Side-chain swaps in a nanobody designed against an IDEAL domain-containing protein

The target was an IDEAL domain-containing protein from Metabacillus fastidiosus, with the sequence: MSQNFIVMKPFAHQIDCFCPDSIHAELLTINKQDIIKMTNECKFVDNNGWYSLIIINDESSFYIANEDLDMYVKQEKIISVLDIELKINYLKFSINQSLDKHDKVSFLKFTKELNDLRVFNTILNTM

The starting binder was a nanobody, numbered sequentially along its chain rather than by an antibody scheme: QVQLVESGGGLVQPGGSLRLSCAASGFTFEYYTMNWYRQVPGQGLEWVTSISLSGKTKYADSVKGRFTVSRDNPKSTVSLQMNSLKPEDTGVYYCMARVRGLPGLEHWGQGTQVTVSS

The two are predicted to dock like this:
Amino acid sequence: MSQNFIVMKPFAHQIDCFCPDSIHAELLTINKQDIIKMTNECKFVDNNGWYSLIIINDESSFYIANEDLDMYVKQEKIISVLDIELKINYLKFSINQSLDKHDKVSFLKFTKELNDLRVFNTILNTM
Amino acid sequence: QVQLVESGGGLVQPGGSLRLSCAASGFTFEYYTMNWYRQVPGQGLEWVTSISLSGKTKYADSVKGRFTVSRDNPKSTVSLQMNSLKPEDTGVYYCMARVRGLPGLEHWGQGTQVTVSS
């Protein structure tokens, strides 16, 4: 089953050429709000591990090491669509709870976090 | 086994039209950028056009406005409509499928001959 990710922070990714000196590696700029679709096509590369075919913005595709995807999630550069939807729901619930308890500190914290995610609303509504 | 099979080439007079087709099998067609290249007699391999996964197109300056590339993902085909053909368009036209990030991810067809002559 394929997964979709949304790019939270801009970063550069080196598309591997598997050349000895990496001089032919392509450096791809990945921008905030880019959409990464993980297909179910994968290949095992000796000494490098599993690679998955991903599609960026429905425009281009390339193989990426699964270790690199996992690292980008851990570094909070990308987030799965499911996880960001869960985070938004949690924040909405937490804001309501903080209002019910008159907890101003929590309200301001959660409201700021939710507001920082508003830039992704259009993408999430079209997915 | 990956296969790309070009068809639709032939002999045509200057100003004429041809429609090339490339049938793909053995891979998930909609995940690949599709390309047309040509080998012109006495010259190297020349890029002609590309069509992205989403259907965005790019053309070499020499064919812009005369050639139209399209793809049909359900049928796993890419097509090249060539209008207002000129003698310099003569060559062998190759279909190519590309994805990056692993070695050997370019797949080429056998080519189809296009000859533009009086």
């Amino acid at each position: 089953m394929s997964q979709n990710f949304i790019v939270m922070k801009p970063f550069a990714h080196q598309i591997d050429c598997f050349c000895p000196d990496s001089i032919h590696a392509e450096l791809l700029t990945i921008n905030k709000q880019d959409i990464i679709k993980m297909t179910n096509e994968c290949k095992f590369v000796d000494n490098n591990g599993w690679y998955s075919l991903i599609i960026i913005n429905d425009e281009s595709s390339f193989y990426i090491a699964n270790e690199d995807l996992d690292m980008y999630v851990k570094q909070e550069k990308i987030i799965s669509v499911l996880d960001i939807e869960l985070k938004i729901n949690y924040l909405k619930f937490s804001i309501n709870q903080s209002l019910d308890k008159h907890d101003k500190v929590s309200f301001l914290k959660f409201t700021k976090e939710l507001n920082d995610l508003r830039v992704f609303n259009t993408i999430l509504n079209t997915m | 086994q990956v296969q790309l099979v070009e068809s639709g080439g032939g002999l045509v007079q200057p100003g004429g039209s041809l429609r090339l087709s490339c049938a793909a099998s053995g891979f998930t067609f909609e995940y690949y950028t599709m390309n047309w290249y040509r080998q012109v007699p006495g010259q190297g391999l020349e890029w002609v056009t590309s069509i992205s996964l989403s259907g965005k197109t790019k053309y070499a300056d020499s064919v812009k406005g005369r050639f139209t590339v399209s793809r049909d993902n359900p049928k796993s085909t890419v097509s090249l409509q060539m209008n207002s053909l000129k003698p310099e368009d003569t060559g062998v036209y190759y279909c190519m499928a590309r994805v990056r990030g692993l070695p050997g991810l370019e797949h080429w067809g056998q080519g189809t001959q296009v000859t533009v002559s009086s």

All structures were computed, and every effect on binding was inferred from those models rather than measured.

The first design carried T33→D/R98→L, in CDR1 and CDR3, where neither original residue had made steady contact with the target. The resulting complex was predicted to be much tighter than the starting one, and this became the working design. L98 settled against the target's C17 and C19, while D33 found no stable partner. The binder's R100 also gained contacts with target C17 and H24. Leucine plausibly suited the cysteine-bearing loop better than a charged arginine, although the two swaps were not tested apart.

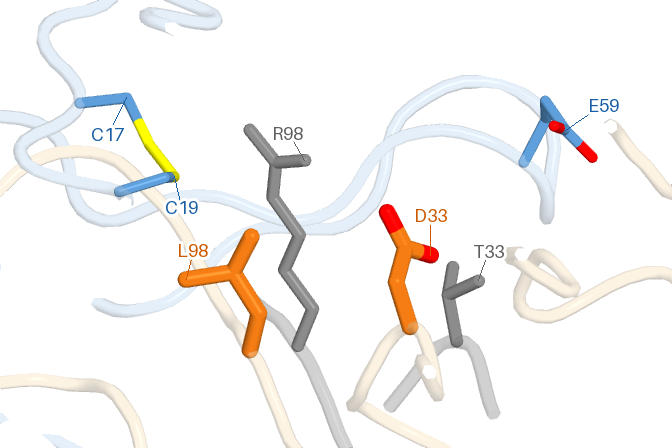
R98→L and T33→D with target C17, C19 and E59, showing old side chains in gray, new ones in orange and target residues in blue. Dashes in these pictures mark polar contacts in a single prediction; only those that persist from model to model count as bonds in the text.

The next design combined L53→P/G101→V/L105→F. The binder's L53 had rested on target E59 and S61, G101 had shared a backbone hydrogen bond with target D16, and L105 had lain against target K43 and Y63. Binding was expected to be far weaker than the working design's. The variant could not be placed reliably on the target. Proline or valine may have distorted a binding loop, but no single swap could be blamed.

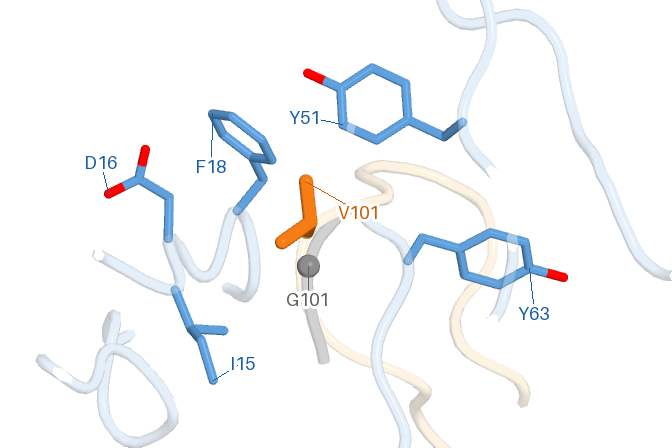
G101→V with target I15, D16, F18, Y51 and Y63.

P103→V replaced a CDR3 proline that sat against the target's F18. Predicted affinity fell sharply relative to the working design. Valine still touched F18, so the contacts did not explain the loss. One possibility was that the proline ring, which restricts backbone rotation, had helped to hold the loop in shape.

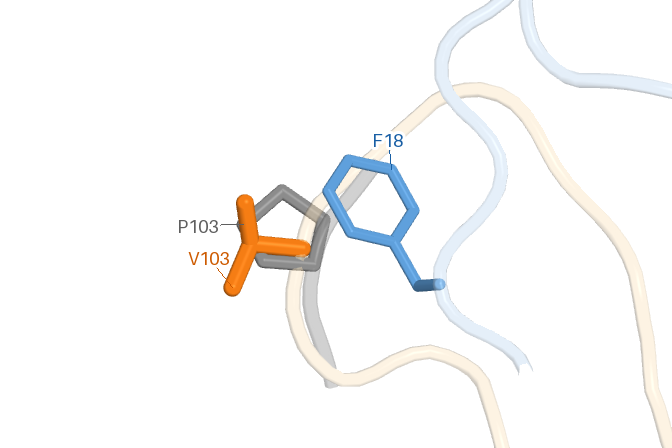
P103→V beside target F18.

In S54→H/R100→V, the serine had been hydrogen-bonded to target E59. The arginine had lain along target I15, C17 and H24, formed a salt bridge with E26, and bonded to the backbones of H24 and Y63. In silico, the pair looked like a severe downgrade, and no dependable binding pose emerged. Valine has neither the reach nor the charge of arginine, which offered a likely cause, though the histidine may have contributed.

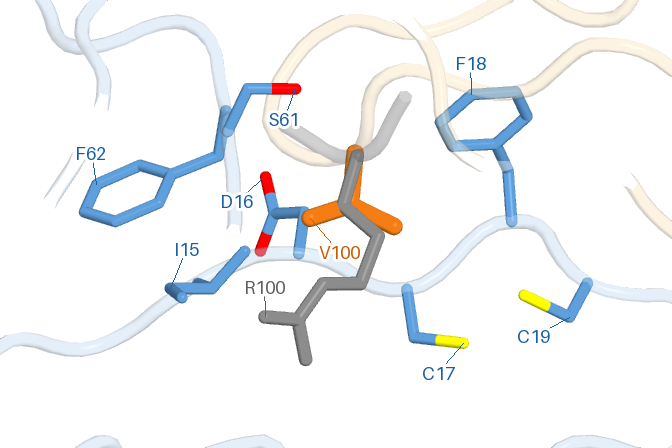
R100→V with target I15, D16, C17, S61 and F62.

G101→H altered the CDR3 glycine whose backbone paired with that of target D16. The computed affinity trailed that of the working design by a wide margin. Yet histidine kept the bond, added another to the D16 backbone, and touched target I15, D16 and Y63. These extra contacts left the result unexplained, unless the loop depended on a backbone geometry that glycine adopts most easily.

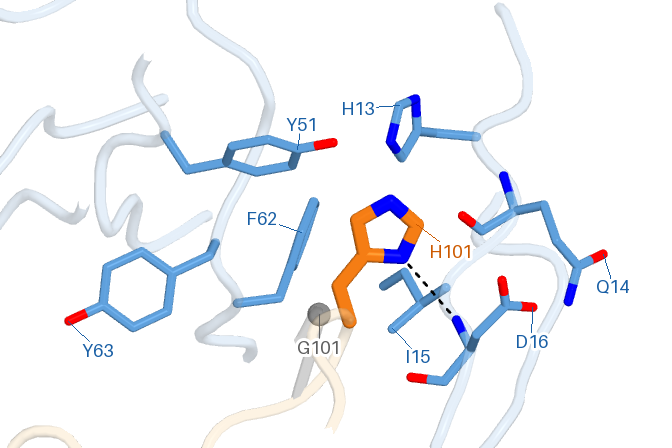
G101→H with target I15, D16, Y51, F62 and Y63.

Another design introduced L53→I/L102→Y/E106→N. The binder's L53 had contacted target E59 and S61, L102 had covered target K43, V45, Y51 and Y63, and E106 had only grazed target F18. The modelled complex was likely tighter, and all three swaps entered the working design. I53 met target D58 and E59, Y102 lay on target F18, V45 and Y51, and N106 hydrogen-bonded to the F18 backbone. Elsewhere, the binder's Y32 gained a bond to target E41, and P103 shifted from F18 toward V45 and Y51. The new hydrogen bonds may have helped, but the gain could not be assigned to one swap.

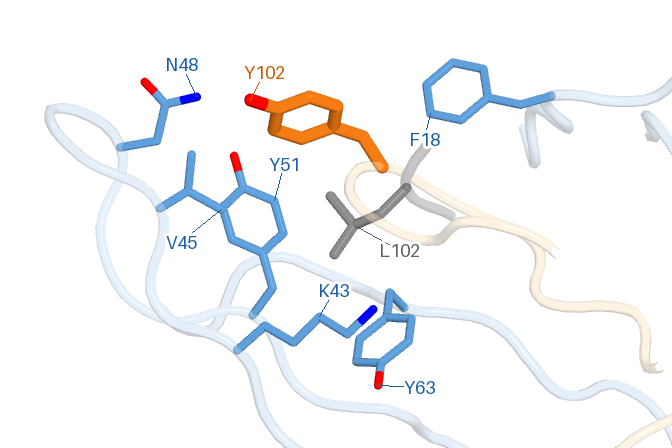
L102→Y with target F18, K43, V45, Y51 and Y63.

L98→T/V99→D/N106→F changed CDR3 residues that by then touched target H24, Y63 and the F18 backbone, respectively. This variant was expected to bind far more weakly than the working design, and its position on the target was uncertain. A carboxylate against the Y63 ring would probably be costly to bury, and phenylalanine cannot form asparagine's side-chain hydrogen bond, but the effects were not separated.

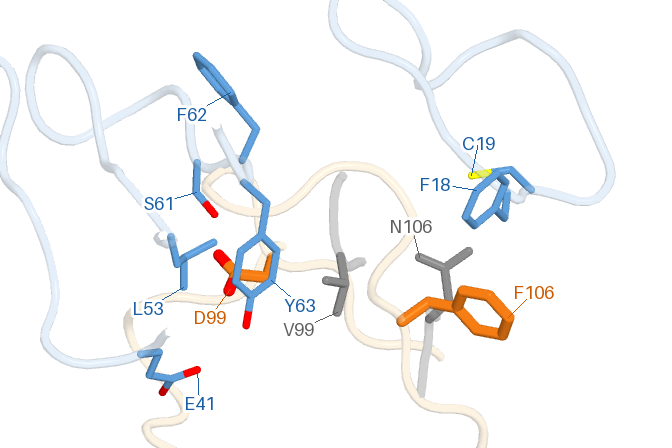
N106→F and V99→D, superimposed on the earlier design's pose, with target F18, C19, S61, F62 and Y63.

Y102→M exchanged the ring lying on target F18, V45 and Y51 for a flexible nonpolar chain. Predicted affinity stayed about level, and tyrosine was retained. Methionine contacted target K43, Y51 and Y63, while the binder's P103 regained F18. One set of largely hydrophobic contacts appeared to have been traded for another of similar value.

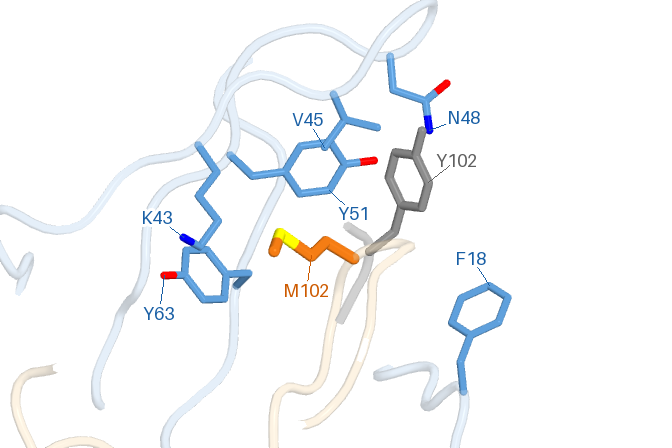
Y102→M with target F18, K43, V45, Y51 and Y63.

R100→G removed a side chain that had touched target I15, C17, H24 and F62, bonded to the H24 and S61 backbones, and paired with E26. Computationally, it looked like a major step down. Of the arginine's contacts, only the backbone bond to target Y63 survived, and the binder's Y37 also lost its bond to target H24. Because this swap was made alone, it pointed to the arginine as a main support of the interface.

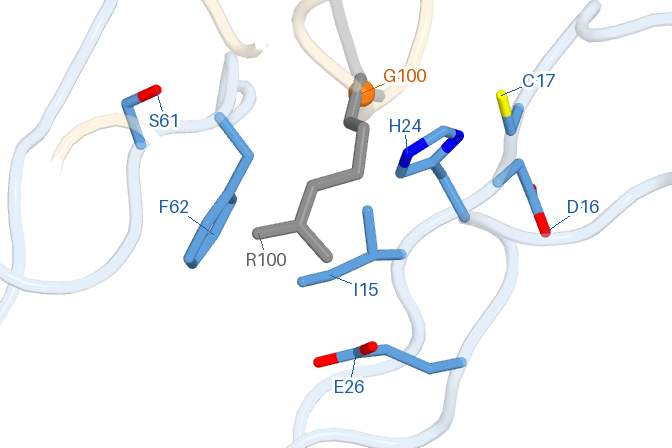
R100→G with target I15, C17, H24, E26, S61 and F62.

S54→R/R100→L replaced the same arginine, together with the serine bonded to target E59. The modelled affinity lagged far behind that of the working design. R54 formed a salt bridge with E59, and L100 preserved the packing against target I15, C17, H24 and F62, as well as the backbone bond to Y63. Missing were the E26 salt bridge and the bonds to the H24 and S61 backbones. Packing alone therefore seemed insufficient at position 100, although a cost from R54 could not be excluded.

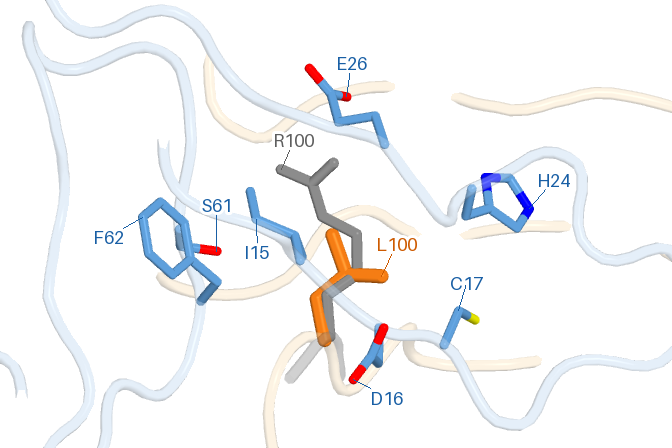
R100→L with target I15, C17, H24, E26, S61 and F62.

R100→N/Y102→L/P103→Q again changed that arginine, along with the tyrosine on target F18, V45 and Y51 and the proline then on target K43, V45, Y51 and Y63. The complex was predicted to be much looser than with the working design. N100 kept only target F62 and the Y63 backbone bond, and Q103 merely brushed target C17 and F18, whereas L102 covered target K43, V45, Y51 and Y63. The binder's N35 and Y37 also lost their bonds to target H24. The two polar replacements seemed the likelier causes.

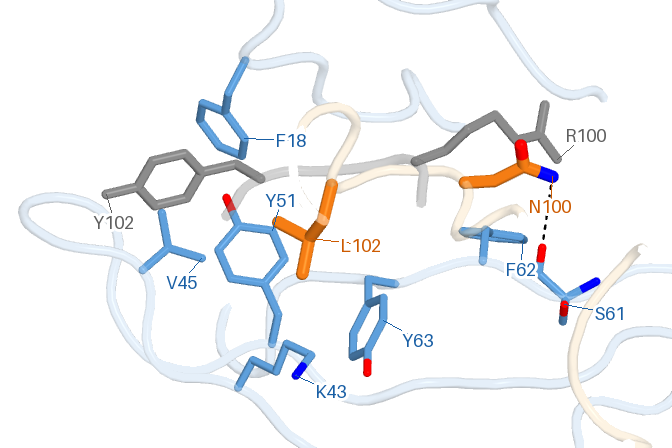
R100→N and Y102→L with target F18, K43, V45, Y51, F62 and Y63.

Y102→I put a branched aliphatic residue in place of the tyrosine on target F18, V45 and Y51. Binding was expected to be stronger, and the swap joined the working design. Isoleucine contacted target K43, V45, Y51 and Y63, although framework contacts with target P20 and D21 were lost. Its compact shape may have fitted this strand surface better than tyrosine, or than methionine, which had missed V45.

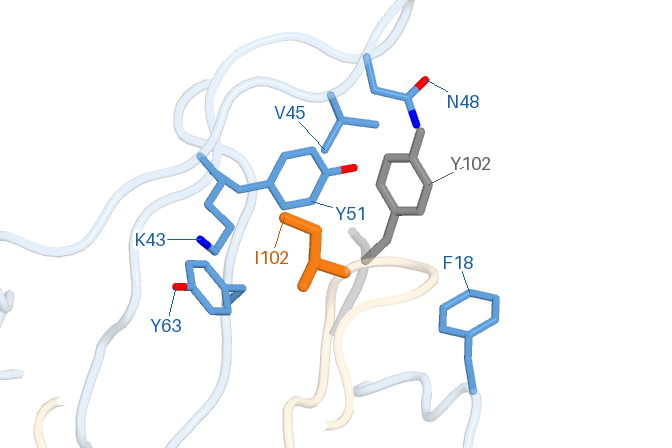
Y102→I with target F18, K43, V45, Y51 and Y63.

Y32→S/N35→Q/I53→A involved CDR1 and CDR2. Y32 had bonded to target E41 and touched the target's L53, N35 had bonded to target H24, and I53 had rested on target I55, D58, E59 and S61. Computed affinity dropped steeply against the working design, and no trustworthy pose was obtained. Shortening two packing side chains probably removed support outside CDR3, and the longer glutamine may have been poorly placed for H24.

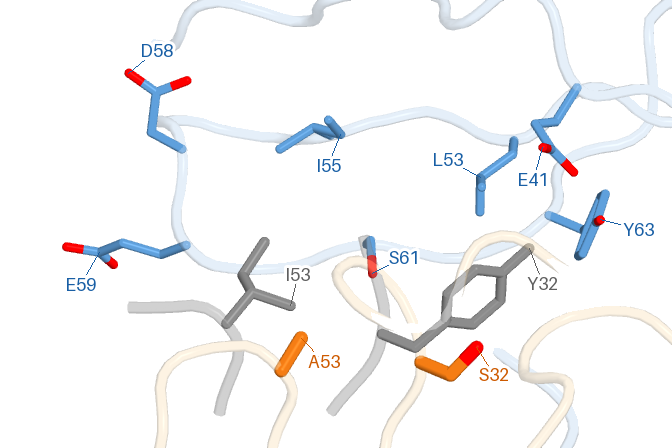
I53→A and Y32→S with target E41, L53, I55, D58, E59 and S61.

P103→W placed a large aromatic residue where proline had touched target F18 and V45. In the models, this looked like a substantial downgrade. Tryptophan kept F18 but not V45, and the binder's Y32 lost its hold on target E41 and L53, despite a few gains elsewhere. Since the much smaller valine had also fared badly, the loss of proline's backbone constraint was a more consistent explanation than bulk alone.

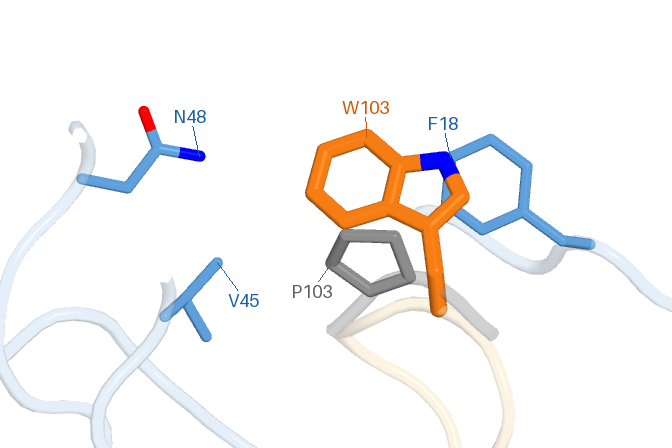
P103→W with target F18, V45 and N48.

L105→Q substituted a polar side chain for the leucine lying against target K43. The predicted affinity roughly equalled that of the working design, which kept its leucine. Glutamine made no lasting contact, while the framework residues Y37 and L45 regained target D21 and P20, respectively. The leucine's contact appeared to be either minor or readily offset.

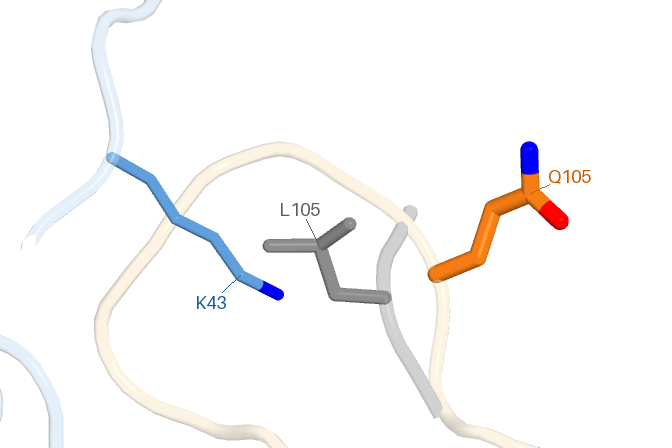
L105→Q beside target K43.

In T28→S/S50→Y/G104→S, the threonine had been hydrogen-bonded to target E41, while S50 and G104 had scarcely reached target H24 and F18, respectively. The modelled complex was likely no tighter or looser, and the swaps were not kept. S28 preserved the E41 bond and added one through its backbone, and S104 stayed peripheral. Y50 leaned on target H24 as the binder's R100 lost its packing there, so gains and losses may have cancelled.

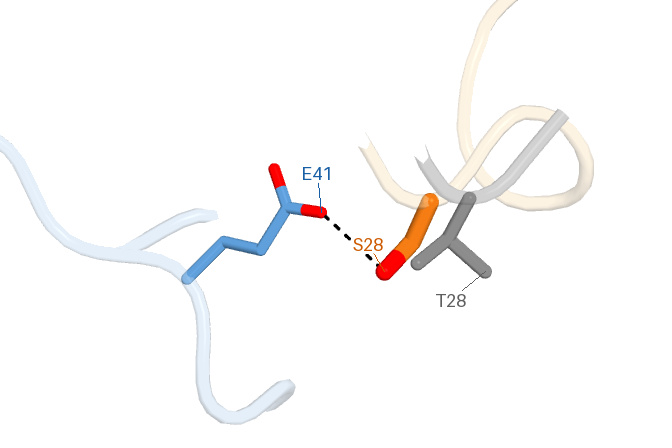
T28→S beside target E41.

Y32→R/S50→T/P103→I replaced the tyrosine on target E41 and L53, the serine near target H24, and the proline on target F18 and V45. Binding was expected to be weaker than the working design's. R32 formed a salt bridge with E41 but left L53, T50 touched H24, and I103 retained only F18. The decline matched the other proline replacements, although the loss of tyrosine packing could also have mattered.

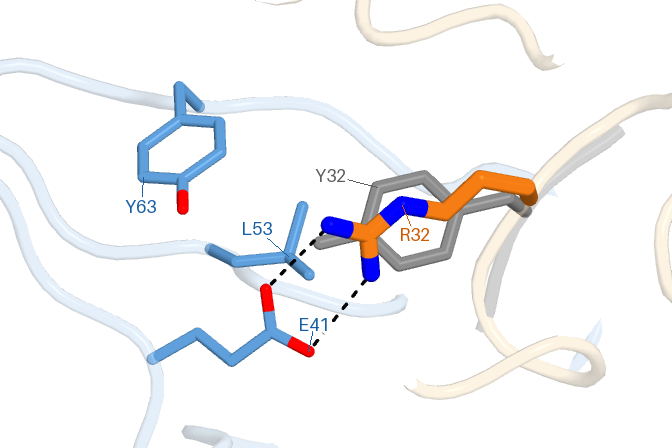
Y32→R with target E41, L53 and Y63.

The best design overall was thus the one obtained with Y102→I. It differed from the starting nanobody by T33→D/L53→I/R98→L/L102→I/E106→N and was predicted to bind far better, with a confidently modelled interface.

Its sequence was: QVQLVESGGGLVQPGGSLRLSCAASGFTFEYYDMNWYRQVPGQGLEWVTSISISGKTKYADSVKGRFTVSRDNPKSTVSLQMNSLKPEDTGVYYCMALVRGIPGLNHWGQGTQVTVSS

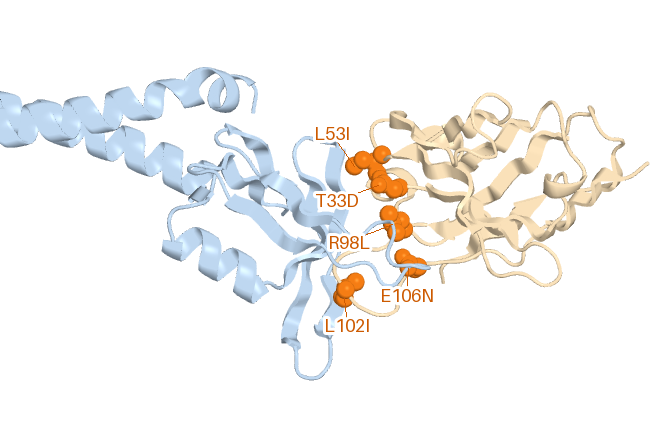
The whole final complex, with the target in pale blue, the binder in pale orange and side chains that differ from the start as orange spheres.

Taken together, the predictions favored a binder anchored through CDR3. They called for arginine at position 100, where a long side chain could lie along target I15, C17 and H24 while reaching E26 and nearby backbone groups. Glycine at 101 and proline at 103 were preferred to every replacement tried, probably for loop shape. Position 102 suited a hydrophobic residue against target K43, V45, Y51 and Y63, with isoleucine ahead of tyrosine and methionine. Nonpolar residues at 98 and 99 and a hydrogen-bonding asparagine at 106 were also favored, as were the binder's Y32, N35 and I53 outside CDR3, although that evidence came only from combined swaps.

Binder positions 28, 50, 104 and 105 accepted certain swaps with little predicted effect. The changes to avoid, according to the models, were a shorter or uncharged residue at 100, a bulky side chain at 101 and the loss of proline at 103, even where the replacement appeared to keep or add contacts with the target.